An arginine on a strand of the target, a TF-B3 domain-containing protein from Hyphomicrobiales, formed the centre of this site, flanked by the two ends of the target chain. The binder was a nanobody, numbered here sequentially along its chain.

Target: MTNLNDLTPKFRHVRLLLAREKDHPGGDREEGYDVLAPLKSDGRIDAEEWKSHRASCRVRRFRTGEEDLVGRLRRKPGGQWYFDYAEGDRDDEIGFHFGDERFVTGEYVSIERNGAMHTYQVARVERP

Starting nanobody: QVQLVESGGGLVQAGGSLRLSCAASGAISTLATMTWFRQAPGKEREFVAAVYGKSGSTTYLPSVKGRFTISRDNAKNTVYLQMSSLKPEDTAVYYCGGLSVAYGPSGWLHYYWGQGTQVTVSS

Computed backbone of the complex, before any changes:
């Protein structure tokens, strides 16, 4: 028995792409996150629905040339969201946090990573 | 693994009804969602209806709400789309889709699609 396949109509598959400056030096590299989570109508994560369906709330980090990391969407005391991937010592992405962001296609969100803020574009918000 | 095959399409006059079936070769009870999409020539694929998880909740495209009903029969491994009061703008290829999350905490989404069935509504 597993809760991994227990979704509700509020669930969305959100794709976040790291925003890139024009004329970026060096090689191009697609990177970002996929998030499976319940959203409210305004695009914010529905914390109550998340709490009821925690096992179904998943994230995947992708970065060209690196293996994907998959984990869970969790919430800190105080209300910030974070990605908790890989059991054991693979917690390098713990510094990856965000507040009560709105996930609306075409808009931008700010995500803290390793003590610095980074801008991601919401590339897609789709029914899963 | 799940394979999906649609059937039940055809030509029907406006105001008529059709029932689409999506037969699965595999246990659909593990799928998180089952969905119908449609695509008319020259247009992007459009969400039509979905049925969710163990709750059985449904969601519909507003223009078909009240005319179309999605249902799932896990014992028969089949998803249905009952369409009534059909209109010429409902003409499209209809696709059945499914989503699962792969087993384990590192698993990710797997999408399954059928080949589509043509629905043509004539005036």
């Amino acid at each position: 028995m597993t809760n991994l396949n227990d979704l509700t109509p509020k669930f969305r598959h959100v794709r976040l792409l790291l925003a890139r400056e024009k004329d970026h030096p060096g090689g191009d590299r697609e990177e970002g996150y996929d998030v499976l989570a319940p959203l409210k109508s305004d695009g914010r994560i529905d914390a109550e629905e998340w709490k009821s369906h925690r096992a179904s709330c998943r994230v995947r980090r992708f970065r060209t040339g690196e293996e994907d990391l998959v984990g869970r969407l969790r919430r800190k005391p105080g209300g910030q969201w974070y990605f908790d991937y890989a059991e054991g010592d693979r917690d390098d992405e713990i510094g990856f946090h965000f507040g009560d962001e709105r996930f609306v296609t075409g808009e931008y969100v700010s995500i803290e990573r390793n003590g610095a803020m980074h801008t991601y574009q919401v590339a897609r918000v789709e029914r899963p | 693994q799940v394979q999906l095959v649609e059937s039940g399409g055809g030509l029907v006059q406006a105001g008529g009804s059709l029932r689409l079936s999506c037969a699965a070769s595999g246990a659909i009870s593990t799928l998180a969602t089952m969905t119908w999409f449609r695509q008319a020539p020259g247009k992007e694929r459009e969400f039509v209806a979905a049925v969710y998880g163990k709750s059985g909740s449904t969601t519909y495209l507003p223009s078909v709400k009240g005319r179309f009903t999605i249902s799932r029969d896990n014992a028969k491994n089949t998803v249905y789309l009952q369409m009534s009061s059909l209109k010429p703008e409902d003409t499209a290829v209809y696709y059945c889709g499914g989503l699962s999350v792969a087993y384990g905490p590192s698993g990710w989404l797997h999408y399954y699609w059928g080949q589509g069935t043509q629905v043509t509504v004539s005036s």

The nanobody's CDR3 backbone hydrogen-bonded to that arginine, Arg58, while CDR1 and CDR2 lay along the target's N-terminal loop, from Asn5 to Pro9. All structures and changes in binding described here were computed, not measured. Each variant was compared with its parent, the best design up to that point.

## Variant 1: T33S, K54R

With T33S and K54R, the nanobody was predicted to bind better. In CDR1, Ser33 kept the threonine's hydrogen bond to the backbone of target Pro128 but gave up its packing on target Leu7. In CDR2, Lys54 had rested against target Asp6, whereas Arg54 only grazed Asn3 and Asp6. These lighter contacts did not explain the gain. Both substitutions were carried forward.

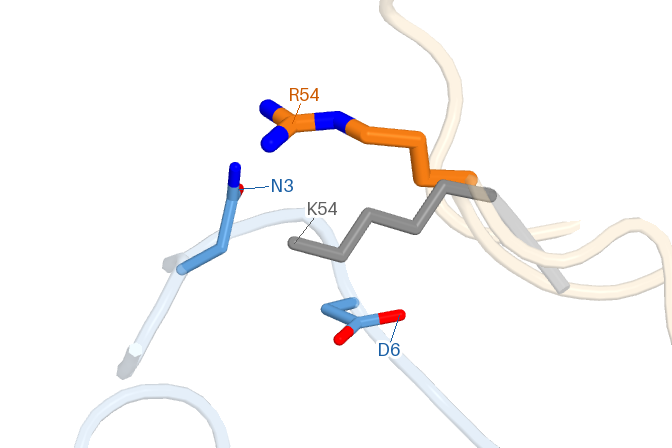
K54R near target Asn3 and Asp6, with the old side chain gray, the new one orange and target residues blue. These views use one predicted model apiece and draw its polar contacts as dashes; the description keeps to bonds found in a majority of the models.

## Variant 2: G53R, R54H

Predicted affinity fell sharply with G53R and R54H, and no reliable pose emerged. Gly53 in CDR2 had skimmed target Asn5, Asp6 and Leu7, where an arginine may not have fitted. Histidine also removed most of the positive charge near target Asp6.

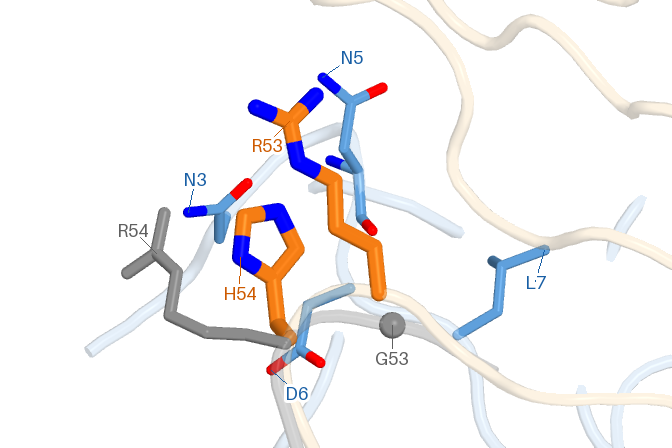
G53R and R54H overlaid on the parent's pose, with target Asn3 and Asn5 to Leu7.

## Variant 3: A102E

A102E in CDR3 left predicted affinity essentially unchanged. Alanine had brushed target Leu4 and Arg58, and glutamate made a backbone hydrogen bond to Arg58. Losses elsewhere may have offset this: hydrogen bonds to target Asn5 and Pro128, and binder Leu109's packing on target His13. The parent was retained.

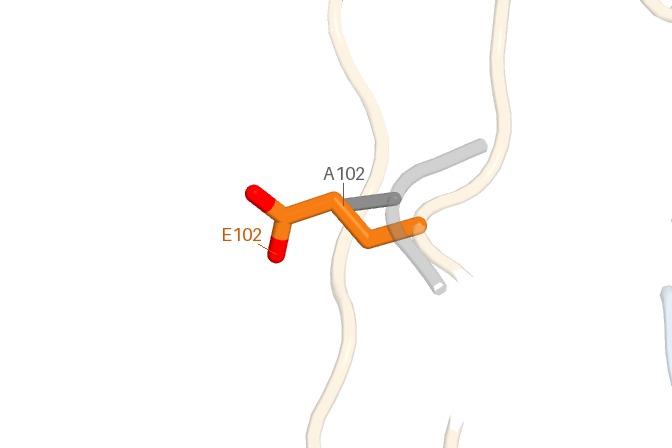
A102E, with no target residue close enough to be drawn.

## Variant 4: L31T, P105M, W108H

The combination of L31T, P105M and W108H was expected to be a much weaker binder and could not be placed with confidence. Binder Leu31 and Pro105 had made only glancing contacts, but Trp108 had covered target Asp34, Arg58, Val59, Arg60 and Val70. Histidine's smaller ring probably could not span that surface, although the substitutions were not separated.

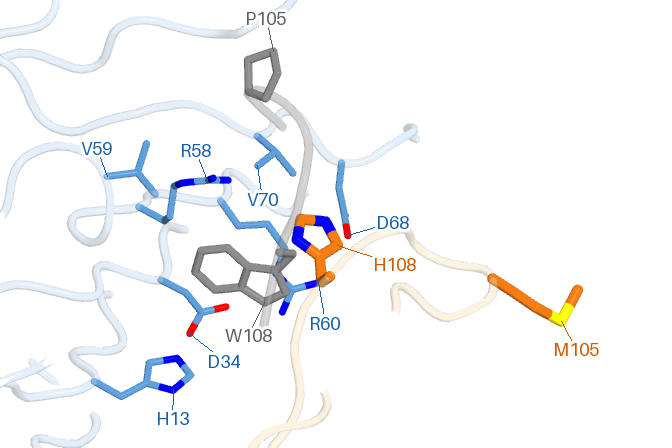
W108H and P105M overlaid on the parent's pose, with target residues including Asp34, Arg58, Arg60 and Val70.

## Variant 5: G53P, R54Y, L109S

G53P, R54Y and L109S together were predicted to bind far worse, with no dependable model of the complex. Proline would restrict the CDR2 backbone, tyrosine removed a charge near target Asp6, and serine lacked the hydrophobic bulk that Leu109 had set against target His13 and Leu36. Any of these could have contributed.

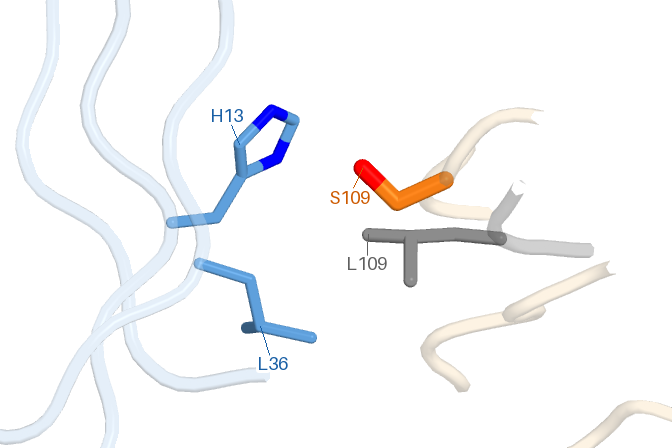
L109S beside target His13 and Leu36.

## Variant 6: Y52F

Y52F alone caused a large decrease in predicted affinity and left the pose uncertain. Tyr52 in CDR2 had packed along target Leu7, Thr8 and Pro9. Phenylalanine preserved the ring, which implicated the hydroxyl, although the parent's contacts did not reveal its role.

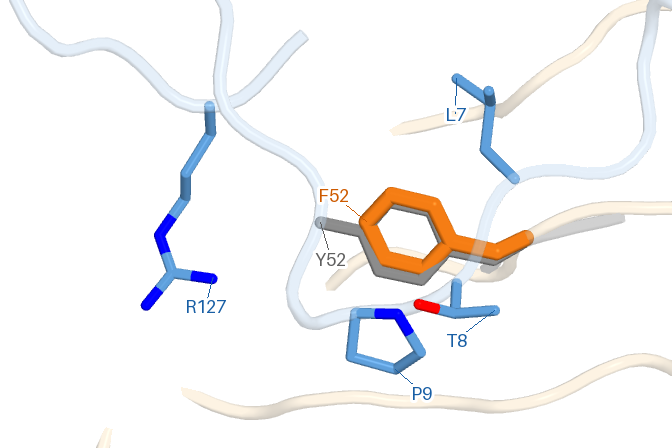
Y52F beside target Leu7, Thr8, Pro9 and Arg127.

## Variant 7: S33G, S57N, G104P

A much weaker binder was expected from S33G, S57N and G104P, for which no convincing pose was found. In the parent, Ser33 had hydrogen-bonded to the backbone of target Pro128, Ser57 had lain against target Pro9, and the Gly104 backbone had bonded to target Arg58. Losing a hydroxyl or stiffening CDR3 could have disturbed those bonds.

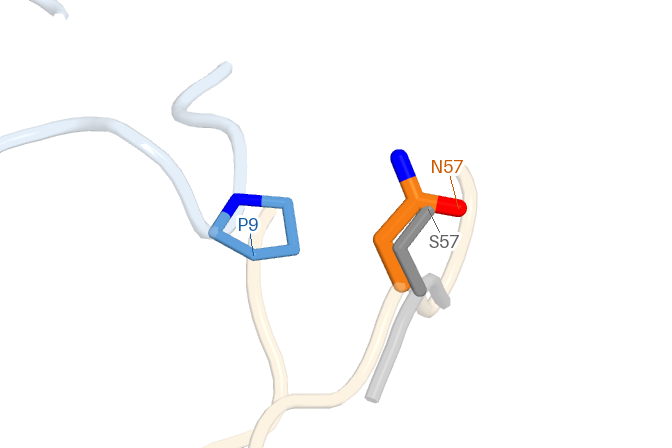
S57N beside target Pro9.

## Variant 8: L31I, Y111F

L31I with Y111F lowered predicted affinity steeply and gave no trustworthy pose. Leu31 in CDR1 had scarcely reached target Asn5. Tyr111 in CDR3 had packed on target His13 and Pro128 and hydrogen-bonded to His13, making its missing hydroxyl the likelier, though unproven, cause.

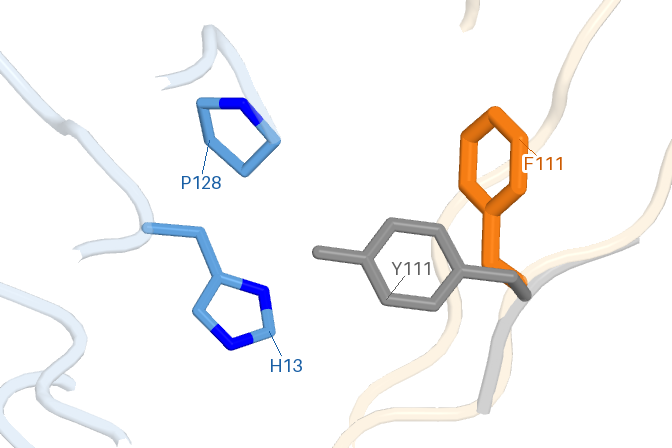
Y111F overlaid on the parent's pose, with target His13 and Pro128.

## Variant 9: G53Y

The single substitution G53Y was predicted to bind far worse, and its placement was unresolved. Together with the arginine and proline variants, this suggested that the binder needed glycine's small size or backbone freedom beside target Asn5 to Leu7.

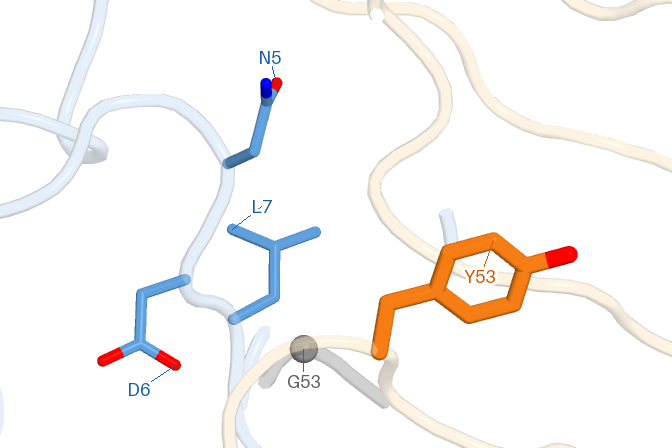
G53Y overlaid on the parent's pose, with target Asn5, Asp6 and Leu7.

## Variant 10: Y52F, T59I, Y111I

Predicted affinity dropped heavily with Y52F, T59I and Y111I, leaving no credible pose. Binder Thr59 had packed on target Pro9, and isoleucine could not reproduce Tyr111's hydrogen bond to target His13. Since Y52F had produced a large loss by itself, little could be inferred about the other two.

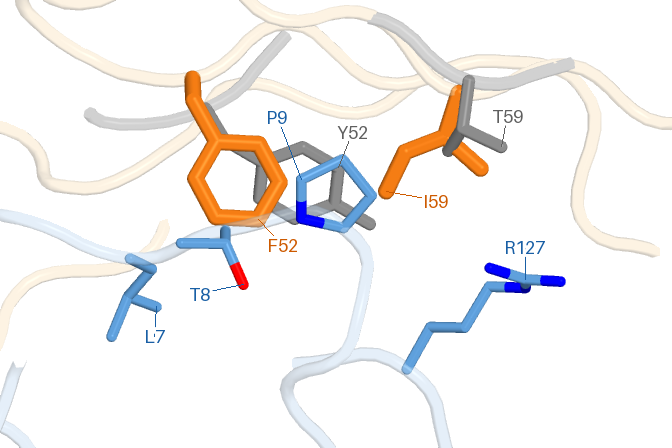
Y52F and T59I overlaid on the parent's pose, with target Leu7 to Pro9 and Arg127.

## Variant 11: S57W

S57W was predicted to bind about as well as the parent, which stayed in place. Like serine, the CDR2 tryptophan packed on target Pro9. Binder Arg54 gained a backbone hydrogen bond to target Asp6, while Ala32, Ser33 and Leu109 lost contacts with target Asn5, Pro128 and His13, respectively. Bulk thus seemed tolerated here without benefit.

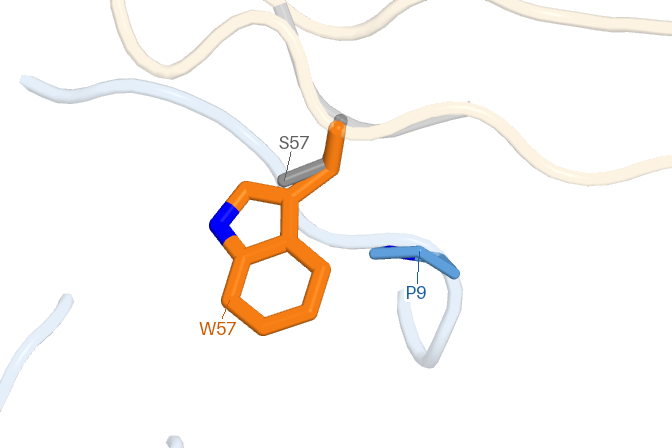
S57W beside target Pro9.

## Variant 12: S57P, Y103F

With S57P and Y103F, predicted affinity decreased. Pro57 still met target Pro9, but Phe103 in CDR3 lost the tyrosine's packing on target Leu4 and only skirted Asn5, Ala55, Arg58 and Arg72. CDR1 also lost contacts with target Asn5 and Pro128, suggesting a looser hold on both ends of the target chain.

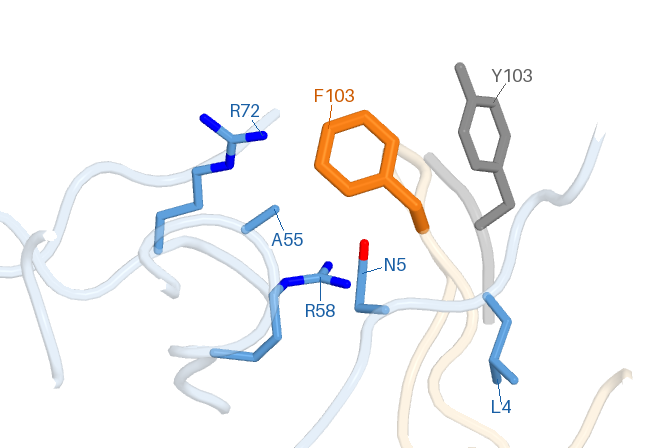
Y103F with target Leu4, Asn5, Ala55, Arg58 and Arg72.

## Variant 13: T30S, Y52R, A102R

The variant carrying T30S, Y52R and A102R was expected to be a far weaker binder and lacked a well-defined pose. Binder Thr30 had bonded to target Asn5 through its backbone, which serine could also do. More plausible causes were the loss of Tyr52 from target Leu7 to Pro9, or the positive charge placed near target Arg58.

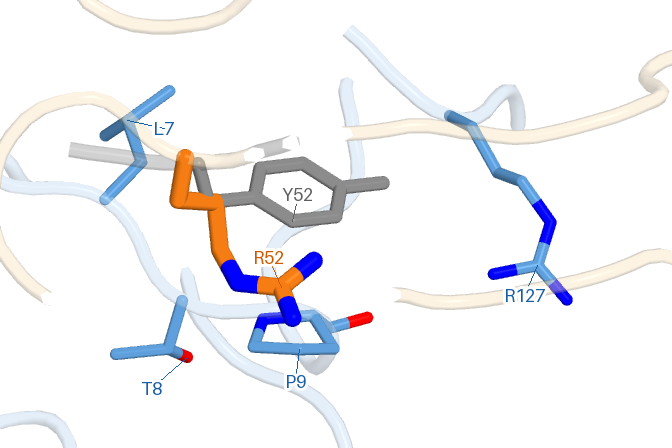
Y52R overlaid on the parent's pose, with target Leu7 to Pro9 and Arg127.

## Variant 14: T59L, V101L, S106G

T59L, V101L and S106G increased predicted affinity, and all were carried forward. Leu59 in CDR2 kept the contact with target Pro9 and reached Arg127, whose long side chain offers nonpolar surface. In CDR3, Leu101 exchanged valine's contacts with target Leu4, Asn5 and Arg58 for packing on Ser56, while Gly106 remained peripheral, near target Val70.

Binder Thr35 gained a hydrogen bond to the backbone of target Pro128, whereas Thr30, Leu109 and Tyr111 lost contacts with target Asn5, His13 and Pro128, respectively. The interface appeared to have resettled, and no single substitution could be credited.

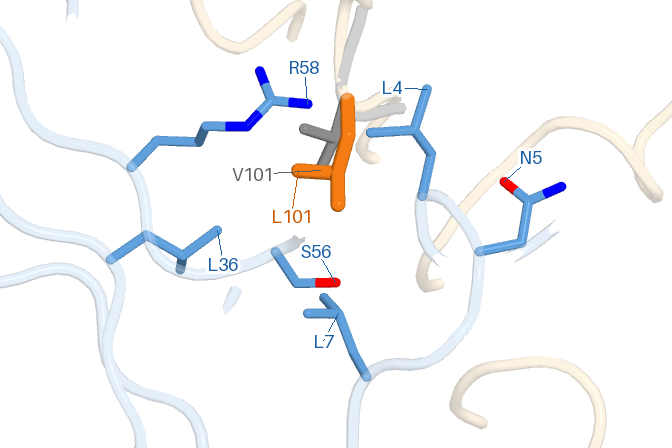
V101L with target residues including Leu4, Asn5, Ser56 and Arg58.

## Variant 15: A102E

On this parent, A102E was predicted to bind better, and it was kept. Alanine and glutamate both made a backbone hydrogen bond to target Arg58, so no new contact explained the gain. A negative charge near that arginine may have helped, though only in this setting, given the neutral result in variant 3.

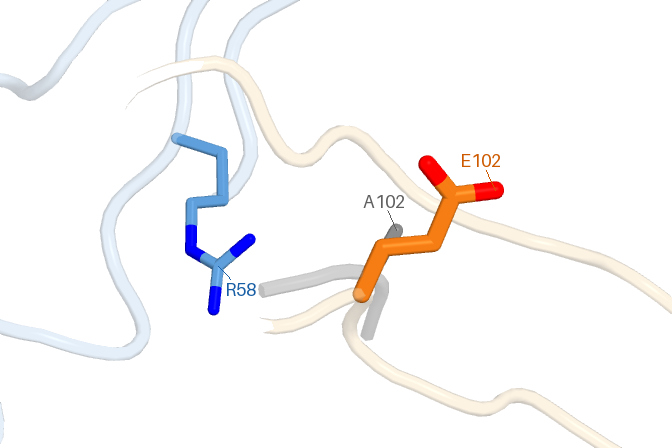
A102E beside target Arg58.

## Variant 16: S33T, L101V, E102L

S33T, L101V and E102L gave what was expected to be a much weaker binder. Thr33 regained its contacts with target Leu7 and Pro128. Val101 left target Asn5 and Ser56 for Leu4 and Leu36, and Leu102 traded the bond to target Arg58 for packing on Met1 and Asn3.

Binder Arg54, Val101 and Tyr103 formed backbone hydrogen bonds with the target's N-terminal segment, but Leu109 came off target Leu36. New contacts with a probably flexible terminus apparently could not replace those on the strands.

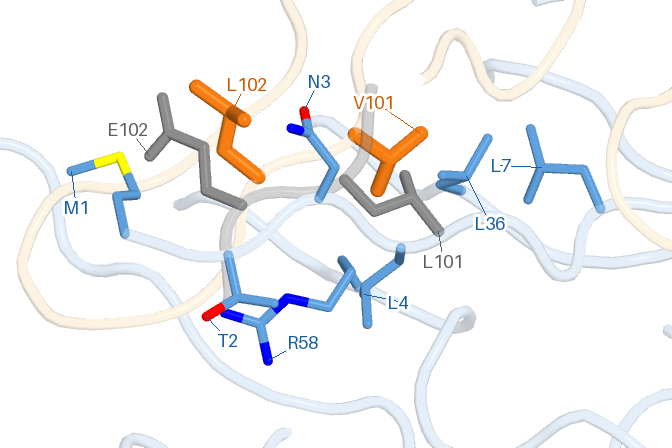
L101V and E102L with target residues including Met1 to Leu4, Leu36 and Arg58.

## Variant 17: T35F, L59Q, G106Y

A large fall in predicted affinity followed T35F, L59Q and G106Y. Gln59 packed on target Pro9 and added a hydrogen bond to Arg127, while Tyr106, like glycine, hardly touched target Val70 and Ala86. Phe35 lost the bond to target Pro128 and found no stable contact, and binder Tyr111 stopped packing on target His13. Those losses probably outweighed the new bond.

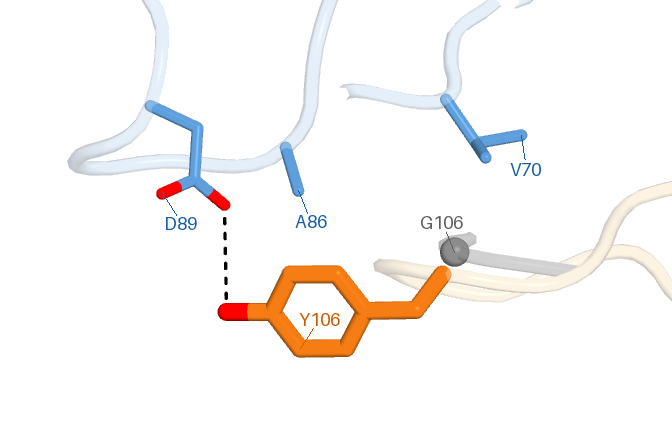
G106Y near target Val70, Ala86 and Asp89.

## Variant 18: A32L, Y103S, W108R

With A32L, Y103S and W108R, the nanobody was predicted to bind far worse, and no secure pose remained. Binder Ala32 had packed on target Leu7, and Tyr103 on target Asn5. Replacing Trp108 removed a broad ring and introduced positive charge near target Arg58 and Arg60, a likely but unisolated cause.

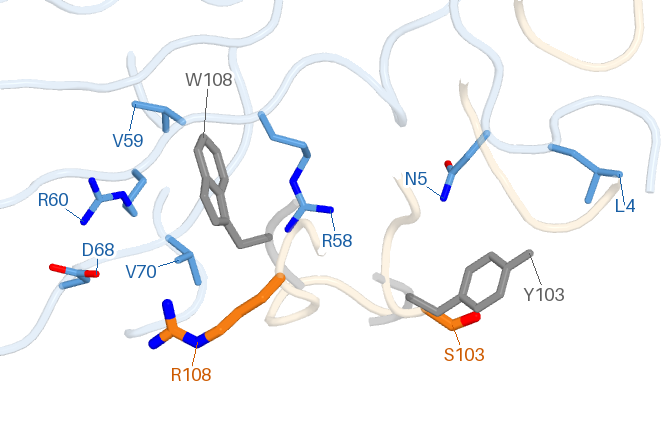
W108R and Y103S with target residues including Asn5, Arg58, Arg60 and Val70.

## What the target favored

The best design was variant 15, carrying T33S, K54R, T59L, V101L, A102E and S106G. It was predicted to bind far better than the starting nanobody, with moderate confidence in the modelled interface.

Final nanobody: QVQLVESGGGLVQAGGSLRLSCAASGAISTLASMTWFRQAPGKEREFVAAVYGRSGSTLYLPSVKGRFTISRDNAKNTVYLQMSSLKPEDTAVYYCGGLSLEYGPGGWLHYYWGQGTQVTVSS

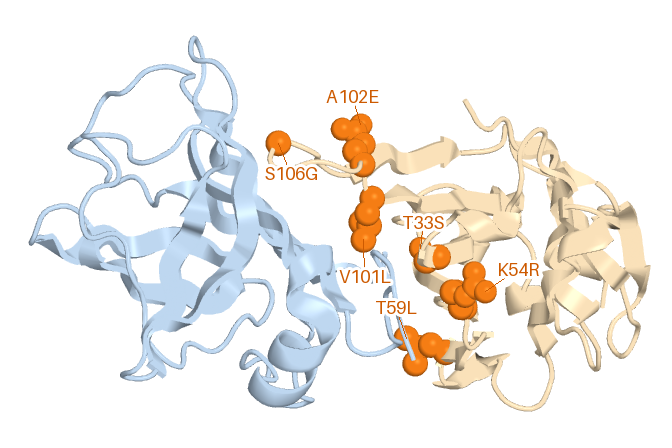
The final complex, with the target pale blue, the binder pale orange and side chains that differ from the start as orange spheres.

The predictions favored a CDR3 that offered backbone hydrogen bonds to target Arg58 and Arg72, with acidic Glu102 nearby. They also favored a broad aromatic residue, Trp108, over target Asp34, Arg58 to Arg60 and Val70, hydrophobic Leu109 on target Leu36, and hydrogen-bonding Tyr111 at target His13. Support for the last three came only from combined substitutions.

At the target's chain ends, the clearest preferences were for binder Gly53 and Tyr52. In the final model, Tyr52 packed along target Leu7 to Pro9 and joined binder Thr35 in hydrogen-bonding to the backbone of target Pro128, a possible reason why phenylalanine had been a poor substitute. Binder Phe47 and Leu59 supplied nonpolar packing on target Arg127.

The predictions argued against bulk at binder position 53 and against removing the Tyr52 hydroxyl. More tentatively, they disfavored positive charge facing target Arg58 and Arg60, and trading contacts on the target's strands for contacts at its extreme N-terminus.